The target is an Arm DNA-binding domain-containing protein from Acinetobacter.

Target sequence: MSRAINRLTALKVKNLKFDESTSNKYTDGDGLYLQINKNGSKYWRMDYTNPITKKRNTLALGVYPTIALEQARKRRDEVKLQLAEGKDPASERDSKREQAKLVVYQKVC

Starting nanobody (numbered sequentially, like the target): DVQLQASGGGSVQAGGSLRLSCVASQNVFSTMVSGWYRQVPGSQRERVALIHHDTTTYAGSVEGRFTISRDNAKNSIYLQMNNLKPEDSAVYYCRAQDSNDYWGQGTQVTVSS

This is the structural model for those sequences.
Amino acid sequence: MSRAINRLTALKVKNLKFDESTSNKYTDGDGLYLQINKNGSKYWRMDYTNPITKKRNTLALGVYPTIALEQARKRRDEVKLQLAEGKDPASERDSKREQAKLVVYQKVC
Amino acid sequence: DVQLQASGGGSVQAGGSLRLSCVASQNVFSTMVSGWYRQVPGSQRERVALIHHDTTTYAGSVEGRFTISRDNAKNSIYLQMNNLKPEDSAVYYCRAQDSNDYWGQGTQVTVSS
């Protein structure tokens, strides 16, 4: 194991609180992190490079605890596969309005 | 420097099966998005199957017939191809990618009707 990935634990995610003195961003690896809002809500985001424009972007992957850590990791890996195909996950989400939940894959393998 | 070697191609009648293998010179398949692409002359290379960790995706035309797998101990990925059709005939390439991009040299699959 040569990279720091899967850094979070389910217990840590459950217990983390908003802290005015920090960024409130807690990384798991491969661009996935937990973001904590001032109101205490927790949601999953993923930083990535757009494979077409080469610009950095951020994708919303769901809200904790509806989306648990293992599910967020599955979504991250699915996004990594889209990126490997040269697709921008944000553009794919925007263009599929009738299935409006691009970050919620219809069939999570 | 990472080298990928694909093998297992050949000729088979429609309805048959083949299993492709791709061996890497280093342990790359455990950390990199990996998979199989195919190309017929005159067309661009198309994705057949990808794997990253425990997540897989398939081209719609092969879903249910092809299965990608990985064996980290052997530095290998595989493509089990069942119920082969003439339109599956192509050169199949394995790939591993992150910030680097590694391709195998390809293995020919020919499916006769």

Every structure and outcome here is a computed prediction, untested at the bench.

## Mutant 1

L50->R + T55->S, both in the binder's CDR2, gives a large predicted loss against the starting design, our first reference. In that design, L50 rests against the target's E85, and T55 against its D77, E78 and L81. The mutant has no reliable binding pose. Arginine might seem a natural partner for glutamate, but the binder's framework residue R47 already forms a salt bridge with E85. A second charge may crowd it, while serine gives up a methyl group useful for packing.

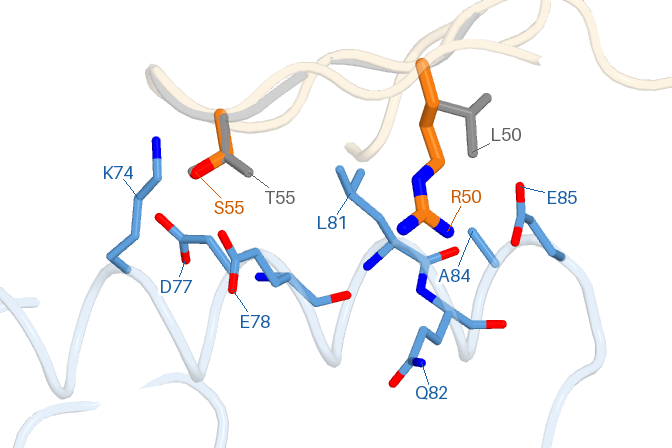
L50->R + T55->S overlaid on the reference pose near target D77, E78, L81 and E85, with old side chains gray, new ones orange and target residues blue. In every panel, a dashed line is a polar contact in that particular model; the text follows the consensus of the predictions, so the two can differ.

## Mutant 2

H53->R + T55->V produces a predicted gain. In CDR2, H53 lay against the target's I5 and D77 and hydrogen-bonded to D77. Arginine keeps that packing and forms salt bridges with the target's D30 and D77, despite approaching its positively charged R76. Valine, shaped like threonine but nonpolar, retains the contacts at 55 and adds the target's K74. Either change could be responsible, and both enter the new reference.

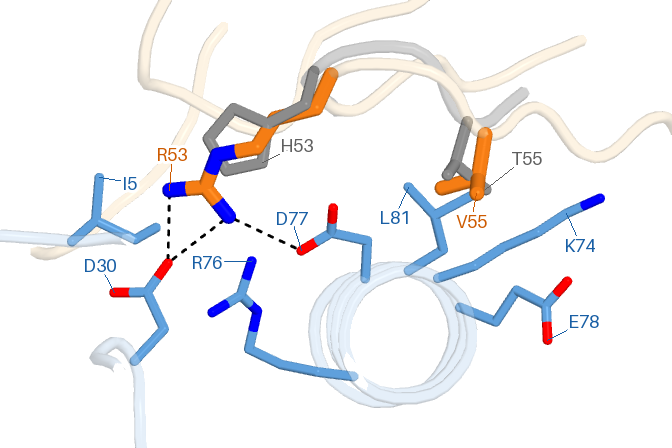
H53->R + T55->V beside target I5, D30, K74, R76, D77, E78 and L81.

## Mutant 3

With T57->L + R95->N, the result is a predicted loss. At CDR2 position 57, leucine keeps threonine's contact with the target's L81 and also reaches E85, but the binder's L50 loses its own contact with E85. The larger side chain may simply displace a neighbor. Position 95, in CDR3, has no lasting target contact before or after, so the contacts cannot explain its role.

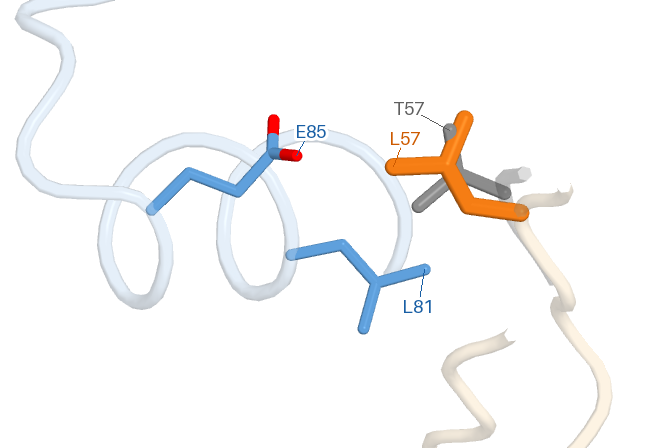
T57->L next to target L81 and E85.

## Mutant 4

L50->I + R53->W brings a large predicted loss, and the complex no longer settles into a dependable pose. Tryptophan cannot reproduce arginine's salt bridges with the target's D30 and D77. Isoleucine branches closer to the backbone than leucine, which may spoil the fit against the target's E85.

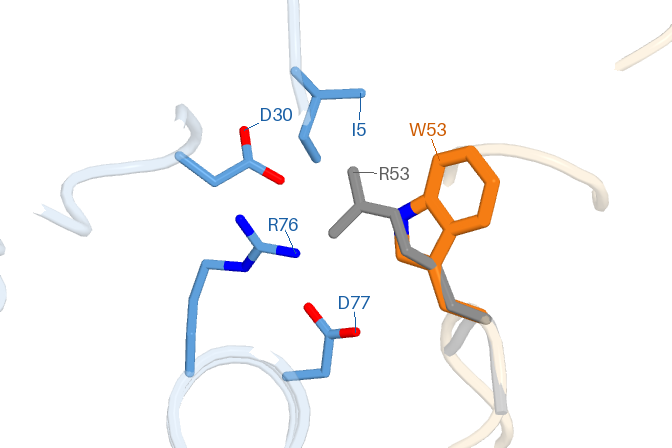
R53->W superimposed on the reference pose, with target I5, D30, R76 and D77.

## Mutant 5

L50->V + V55->Y also comes out as a large predicted loss, with the binder's placement uncertain. Valine at 50 may be too short to reach the target's E85. Tyrosine puts a bulky ring where a compact valine nestled among the target's helical residues K74, D77, E78 and L81.

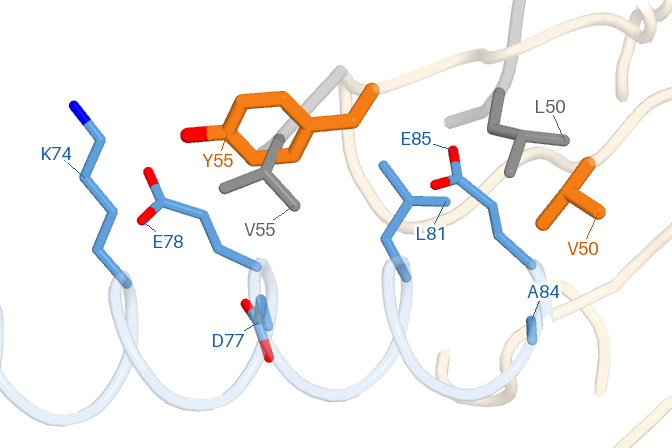
L50->V + V55->Y with target K74, D77, E78, L81 and E85.

## Mutant 6

For H52->R + Q97->I, the outcome is a predicted loss. Arginine at CDR2 position 52 preserves histidine's packing against the target's D77, K80 and L81, and forms salt bridges with D30 and D77, close to R76. The binder's R53, however, loses those very bridges, suggesting that the neighboring arginines compete for the same partners. In CDR3, isoleucine still touches the target's A84 but cannot make glutamine's hydrogen bond to its backbone.

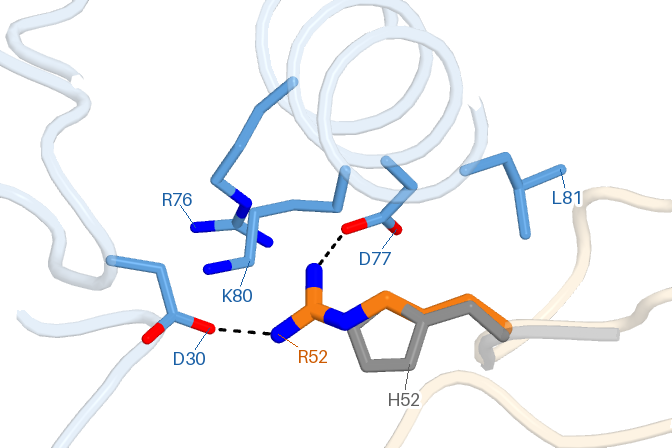
H52->R among target D30, R76, D77, K80 and L81.

## Mutant 7

I51->W + T56->L leads to a large predicted loss. Both original residues only graze the target's L81, so their direct contacts say little about why the pose becomes unreliable. They do sit between the contact residues of CDR2, and larger side chains may distort that loop.

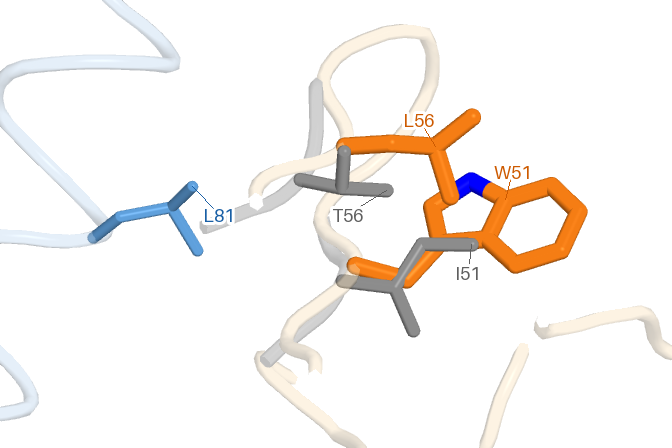
I51->W + T56->L near target L81.

## Mutant 8

A large predicted loss follows R53->N + V55->Y, with no convincing pose. Asparagine can form hydrogen bonds, but it is short and neutral, probably a poor substitute for arginine beside the target's D30 and D77. Tyrosine again adds bulk against the target's helix.

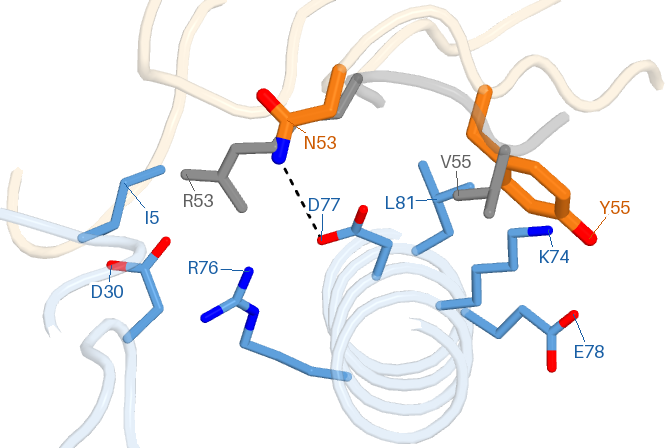
R53->N + V55->Y with target I5, D30, K74, D77, E78 and L81.

## Mutant 9

L50->S + V55->A shrinks both side chains and yields a large predicted loss. The binder's position is again unresolved. The likely cost is nonpolar surface, since serine and alanine have much less of it to lay against the target's helix from K74 to E85.

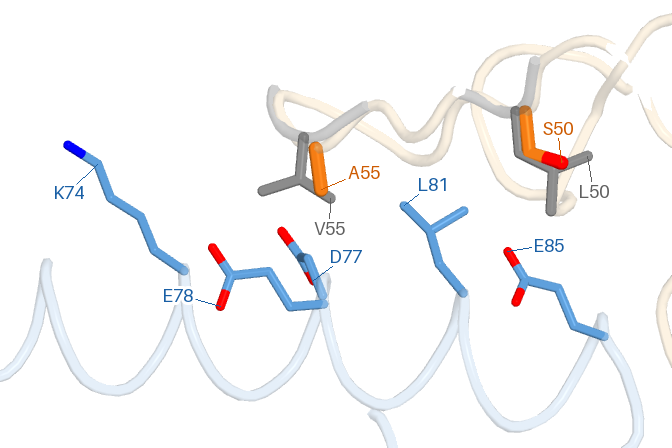
L50->S + V55->A facing target K74, D77, E78, L81 and E85.

## Mutant 10

V55->Y + T56->Y registers a predicted loss. Y55 still meets the target's K74, D77 and E78 but lets go of L81, which Y56 only brushes, as threonine did. In CDR1, the binder's V33 also trades the target's L81 for K80, so poorer coverage of that leucine may explain the result. Because a pose survives here, Y55 alone probably does not account for the larger losses in mutants 5 and 8.

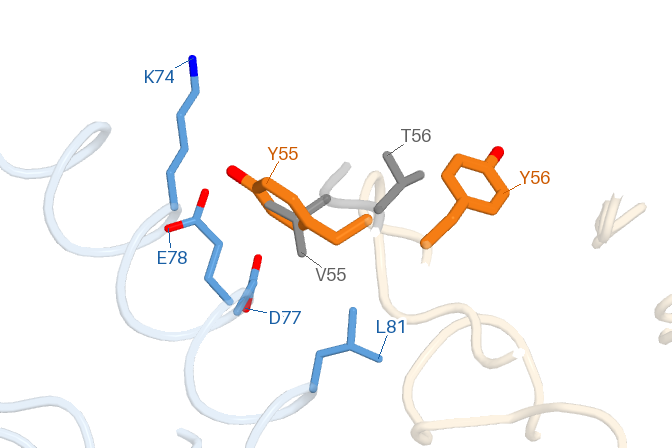
V55->Y + T56->Y alongside target K74, D77, E78 and L81.

## Mutant 11

V33->T + H52->K results in a large predicted loss and leaves no trustworthy pose. In the reference, V33 contacts the target's L81 and A84, while H52 lies against its D77, K80 and L81. Threonine brings a hydroxyl to a nonpolar patch, and lysine places a positive charge near the target's K80. Either could be unwelcome.

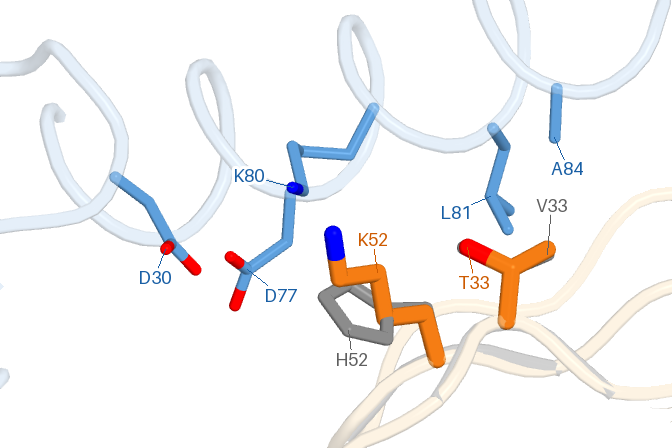
V33->T + H52->K overlaid on the reference pose, with target D30, D77, K80, L81 and A84.

## Mutant 12

L50->I + R53->H scores as a large predicted loss, without a well-defined complex. Returning to histidine presumably sacrifices the salt bridges with the target's D30 and D77. Yet the starting design held its pose with H53, which casts suspicion on isoleucine at 50, also present in mutant 4.

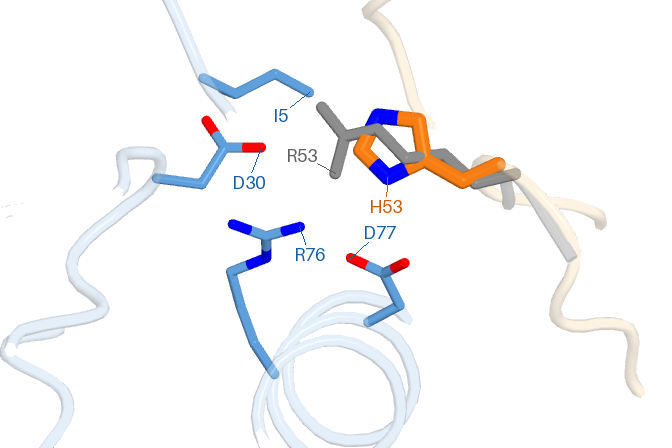
R53->H near target I5, D30, R76 and D77.

## Mutant 13

Combining V33->G + R53->K causes a large predicted loss, and the binding arrangement becomes uncertain. Glycine removes the side chain that covered the target's L81 and A84. Lysine keeps the charge at 53 but lacks arginine's broad guanidinium group, which may be better at spanning the target's D30 and D77.

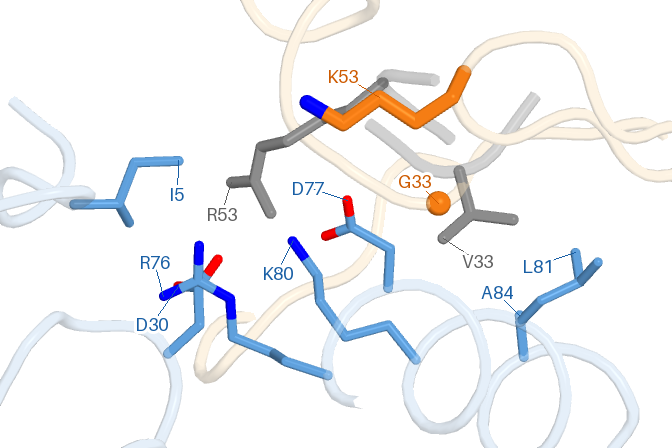
V33->G + R53->K with target I5, D30, D77, L81 and A84.

## Mutant 14

R53->D + T56->S is a large predicted loss, with no reliable pose. Serine trims a residue that hardly meets the target's L81. The charge reversal is the likelier cause, as it would point an aspartate at the target's own D30 and D77.

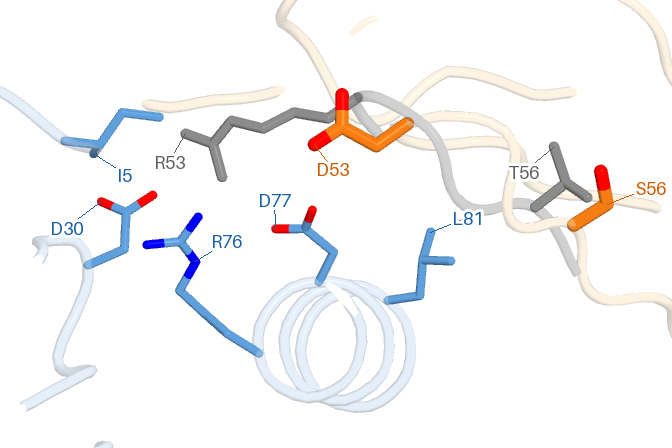
R53->D + T56->S with target I5, D30, R76, D77 and L81.

## Mutant 15

R53->K + T57->I ends in a large predicted loss, again without a credible pose. Isoleucine adds bulk where threonine met the target's L81. This mutant shares only K53 with mutant 13, which suggests, without proving, that positive charge alone is not enough beside the target's D30 and D77.

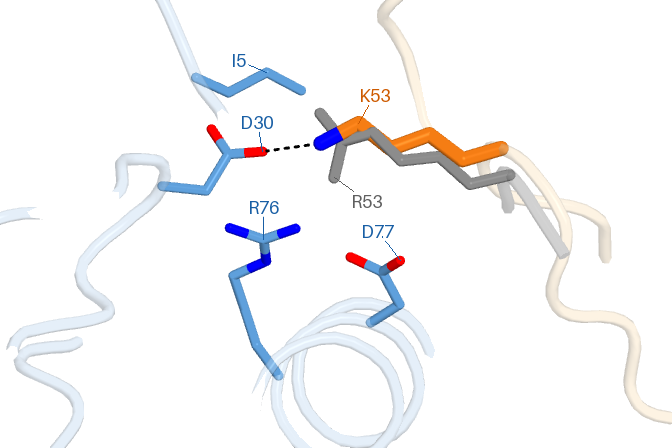
R53->K beside target I5, D30, R76 and D77.

## Mutant 16

H52->L + R95->K delivers a large predicted gain. Leucine touches the same target residues as histidine did: D77, K80 and L81. A nonpolar side chain plausibly suits L81 and the hydrocarbon stem of K80 better, which would fit the losses seen with arginine and lysine at 52. K95 makes only glancing contact with the target's A84, where R95 had no steady partner. Their contributions cannot be separated, and both mutations carry into the new reference.

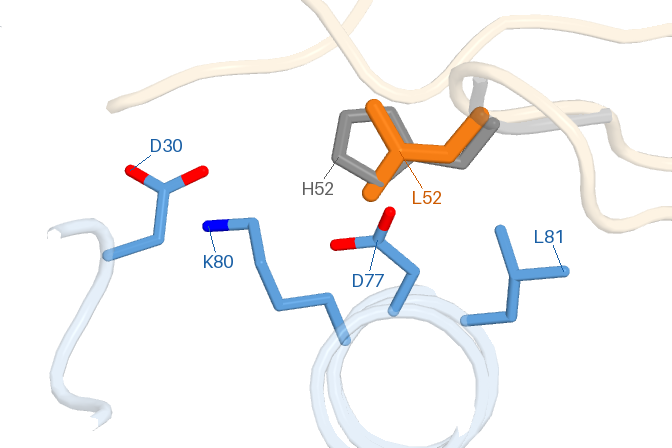
H52->L with target D30, D77, K80 and L81.

## Mutant 17

D54->K + Q97->I leaves the prediction essentially unchanged. CDR2 position 54 has no persistent target contact with either side chain. Q97 only packs against the target's A84 in this reference, with no hydrogen bond to lose, and isoleucine does the same. The binder's R47 is no longer close to the target's like-charged K87, but this brings no net benefit. Neither mutation is kept.

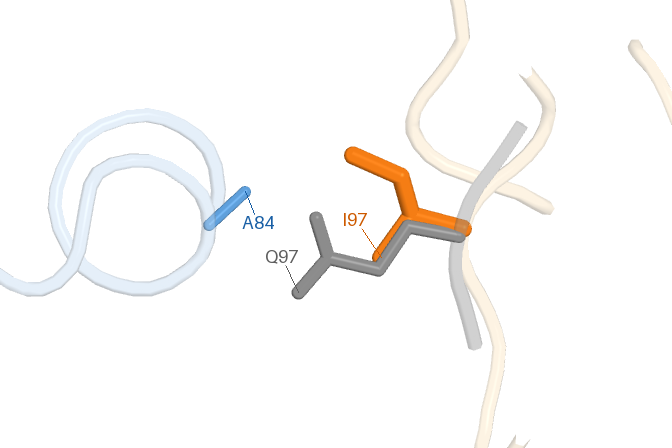
Q97->I next to target A84.

## Mutant 18

T31->N + D54->K earns a predicted gain. Neither position had a steady target contact before. Now N31, in CDR1, skims the target's I5, and K54 lightly touches its E70. Replacing a negative charge with a positive one may suit this acidic neighborhood, although K54 brought no gain when paired with I97. Such faint contacts do not settle the cause. Both mutations join the reference.

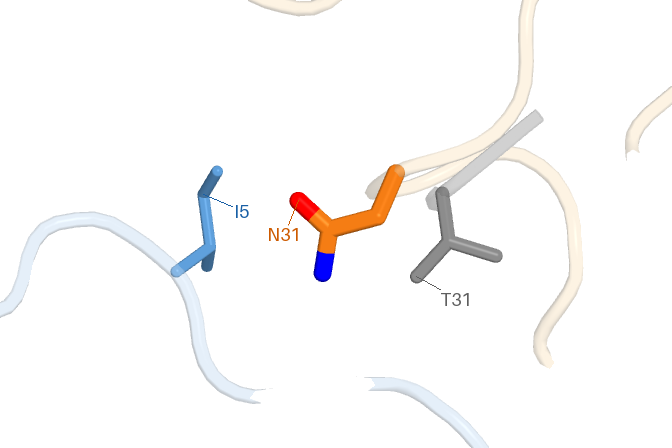
T31->N near target I5.

## Mutant 19

R53->S + T57->N gives a large predicted loss. Asparagine keeps threonine's contact with the target's L81. Serine, however, merely grazes the target's D77, giving up arginine's packing on I5 and its salt bridges with D30 and D77. Those missing interactions are the most likely explanation.

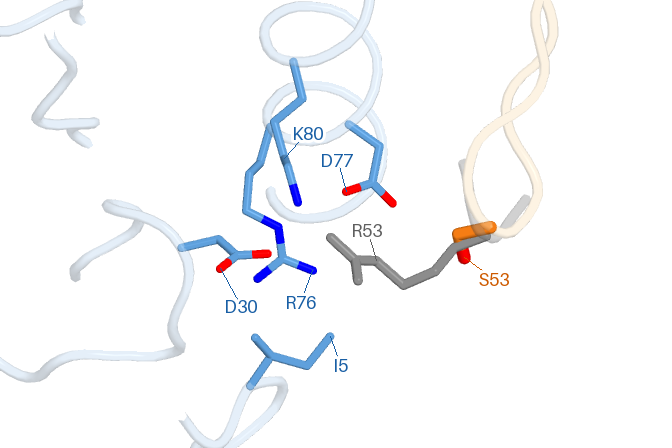
R53->S with target I5, D30, R76, D77 and K80.

## The final design

Mutant 18 is the best design overall, with a confidently modelled interface and a large predicted gain over the start. It carries T31->N + H52->L + H53->R + D54->K + T55->V + R95->K.

Final sequence: DVQLQASGGGSVQAGGSLRLSCVASQNVFSNMVSGWYRQVPGSQRERVALILRKVTTYAGSVEGRFTISRDNAKNSIYLQMNNLKPEDSAVYYCKAQDSNDYWGQGTQVTVSS

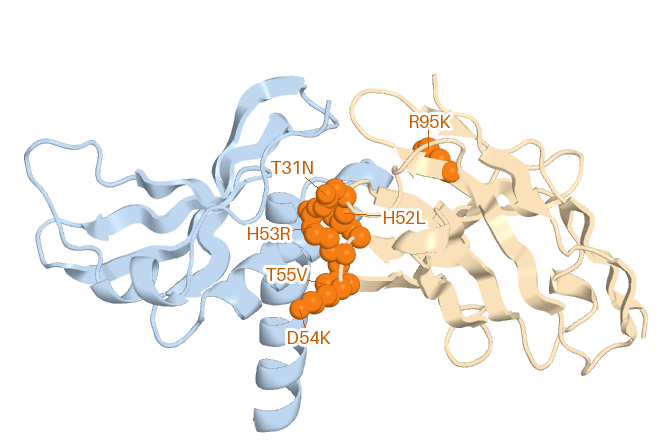
The final complex, with the target pale blue, the binder pale orange and side chains that differ from the start as orange spheres.

## What this target wants

The predictions favor a binder that lays nonpolar side chains along the target's helix from K74 to E85, with salt bridges at either side. The target's L81 is the hub, contacted by the binder's V33, L52, V55 and T57. Leucine appears to suit 52, while compact, branched residues suit 33, 55 and 57.

On one side, the favored residue at binder position 53 is arginine, which pairs with the target's D30 and D77 and rests against I5. On the other, the binder's R47 pairs with the target's E85, and L50 packs against it. Every mutant that replaced L50 or R53 suffered a large predicted loss, even with substitutes as similar as isoleucine or lysine. N31, K54 and K95 arrived with predicted gains but sit at the margins of the interface.

Mutations always came in pairs, so preferences at single positions remain inferences. With that caveat, the predictions favor avoiding positive charge at 52, negative charge at 53, extra bulk at 51 and 55 through 57, and smaller or more polar side chains at 33, 50 and 55.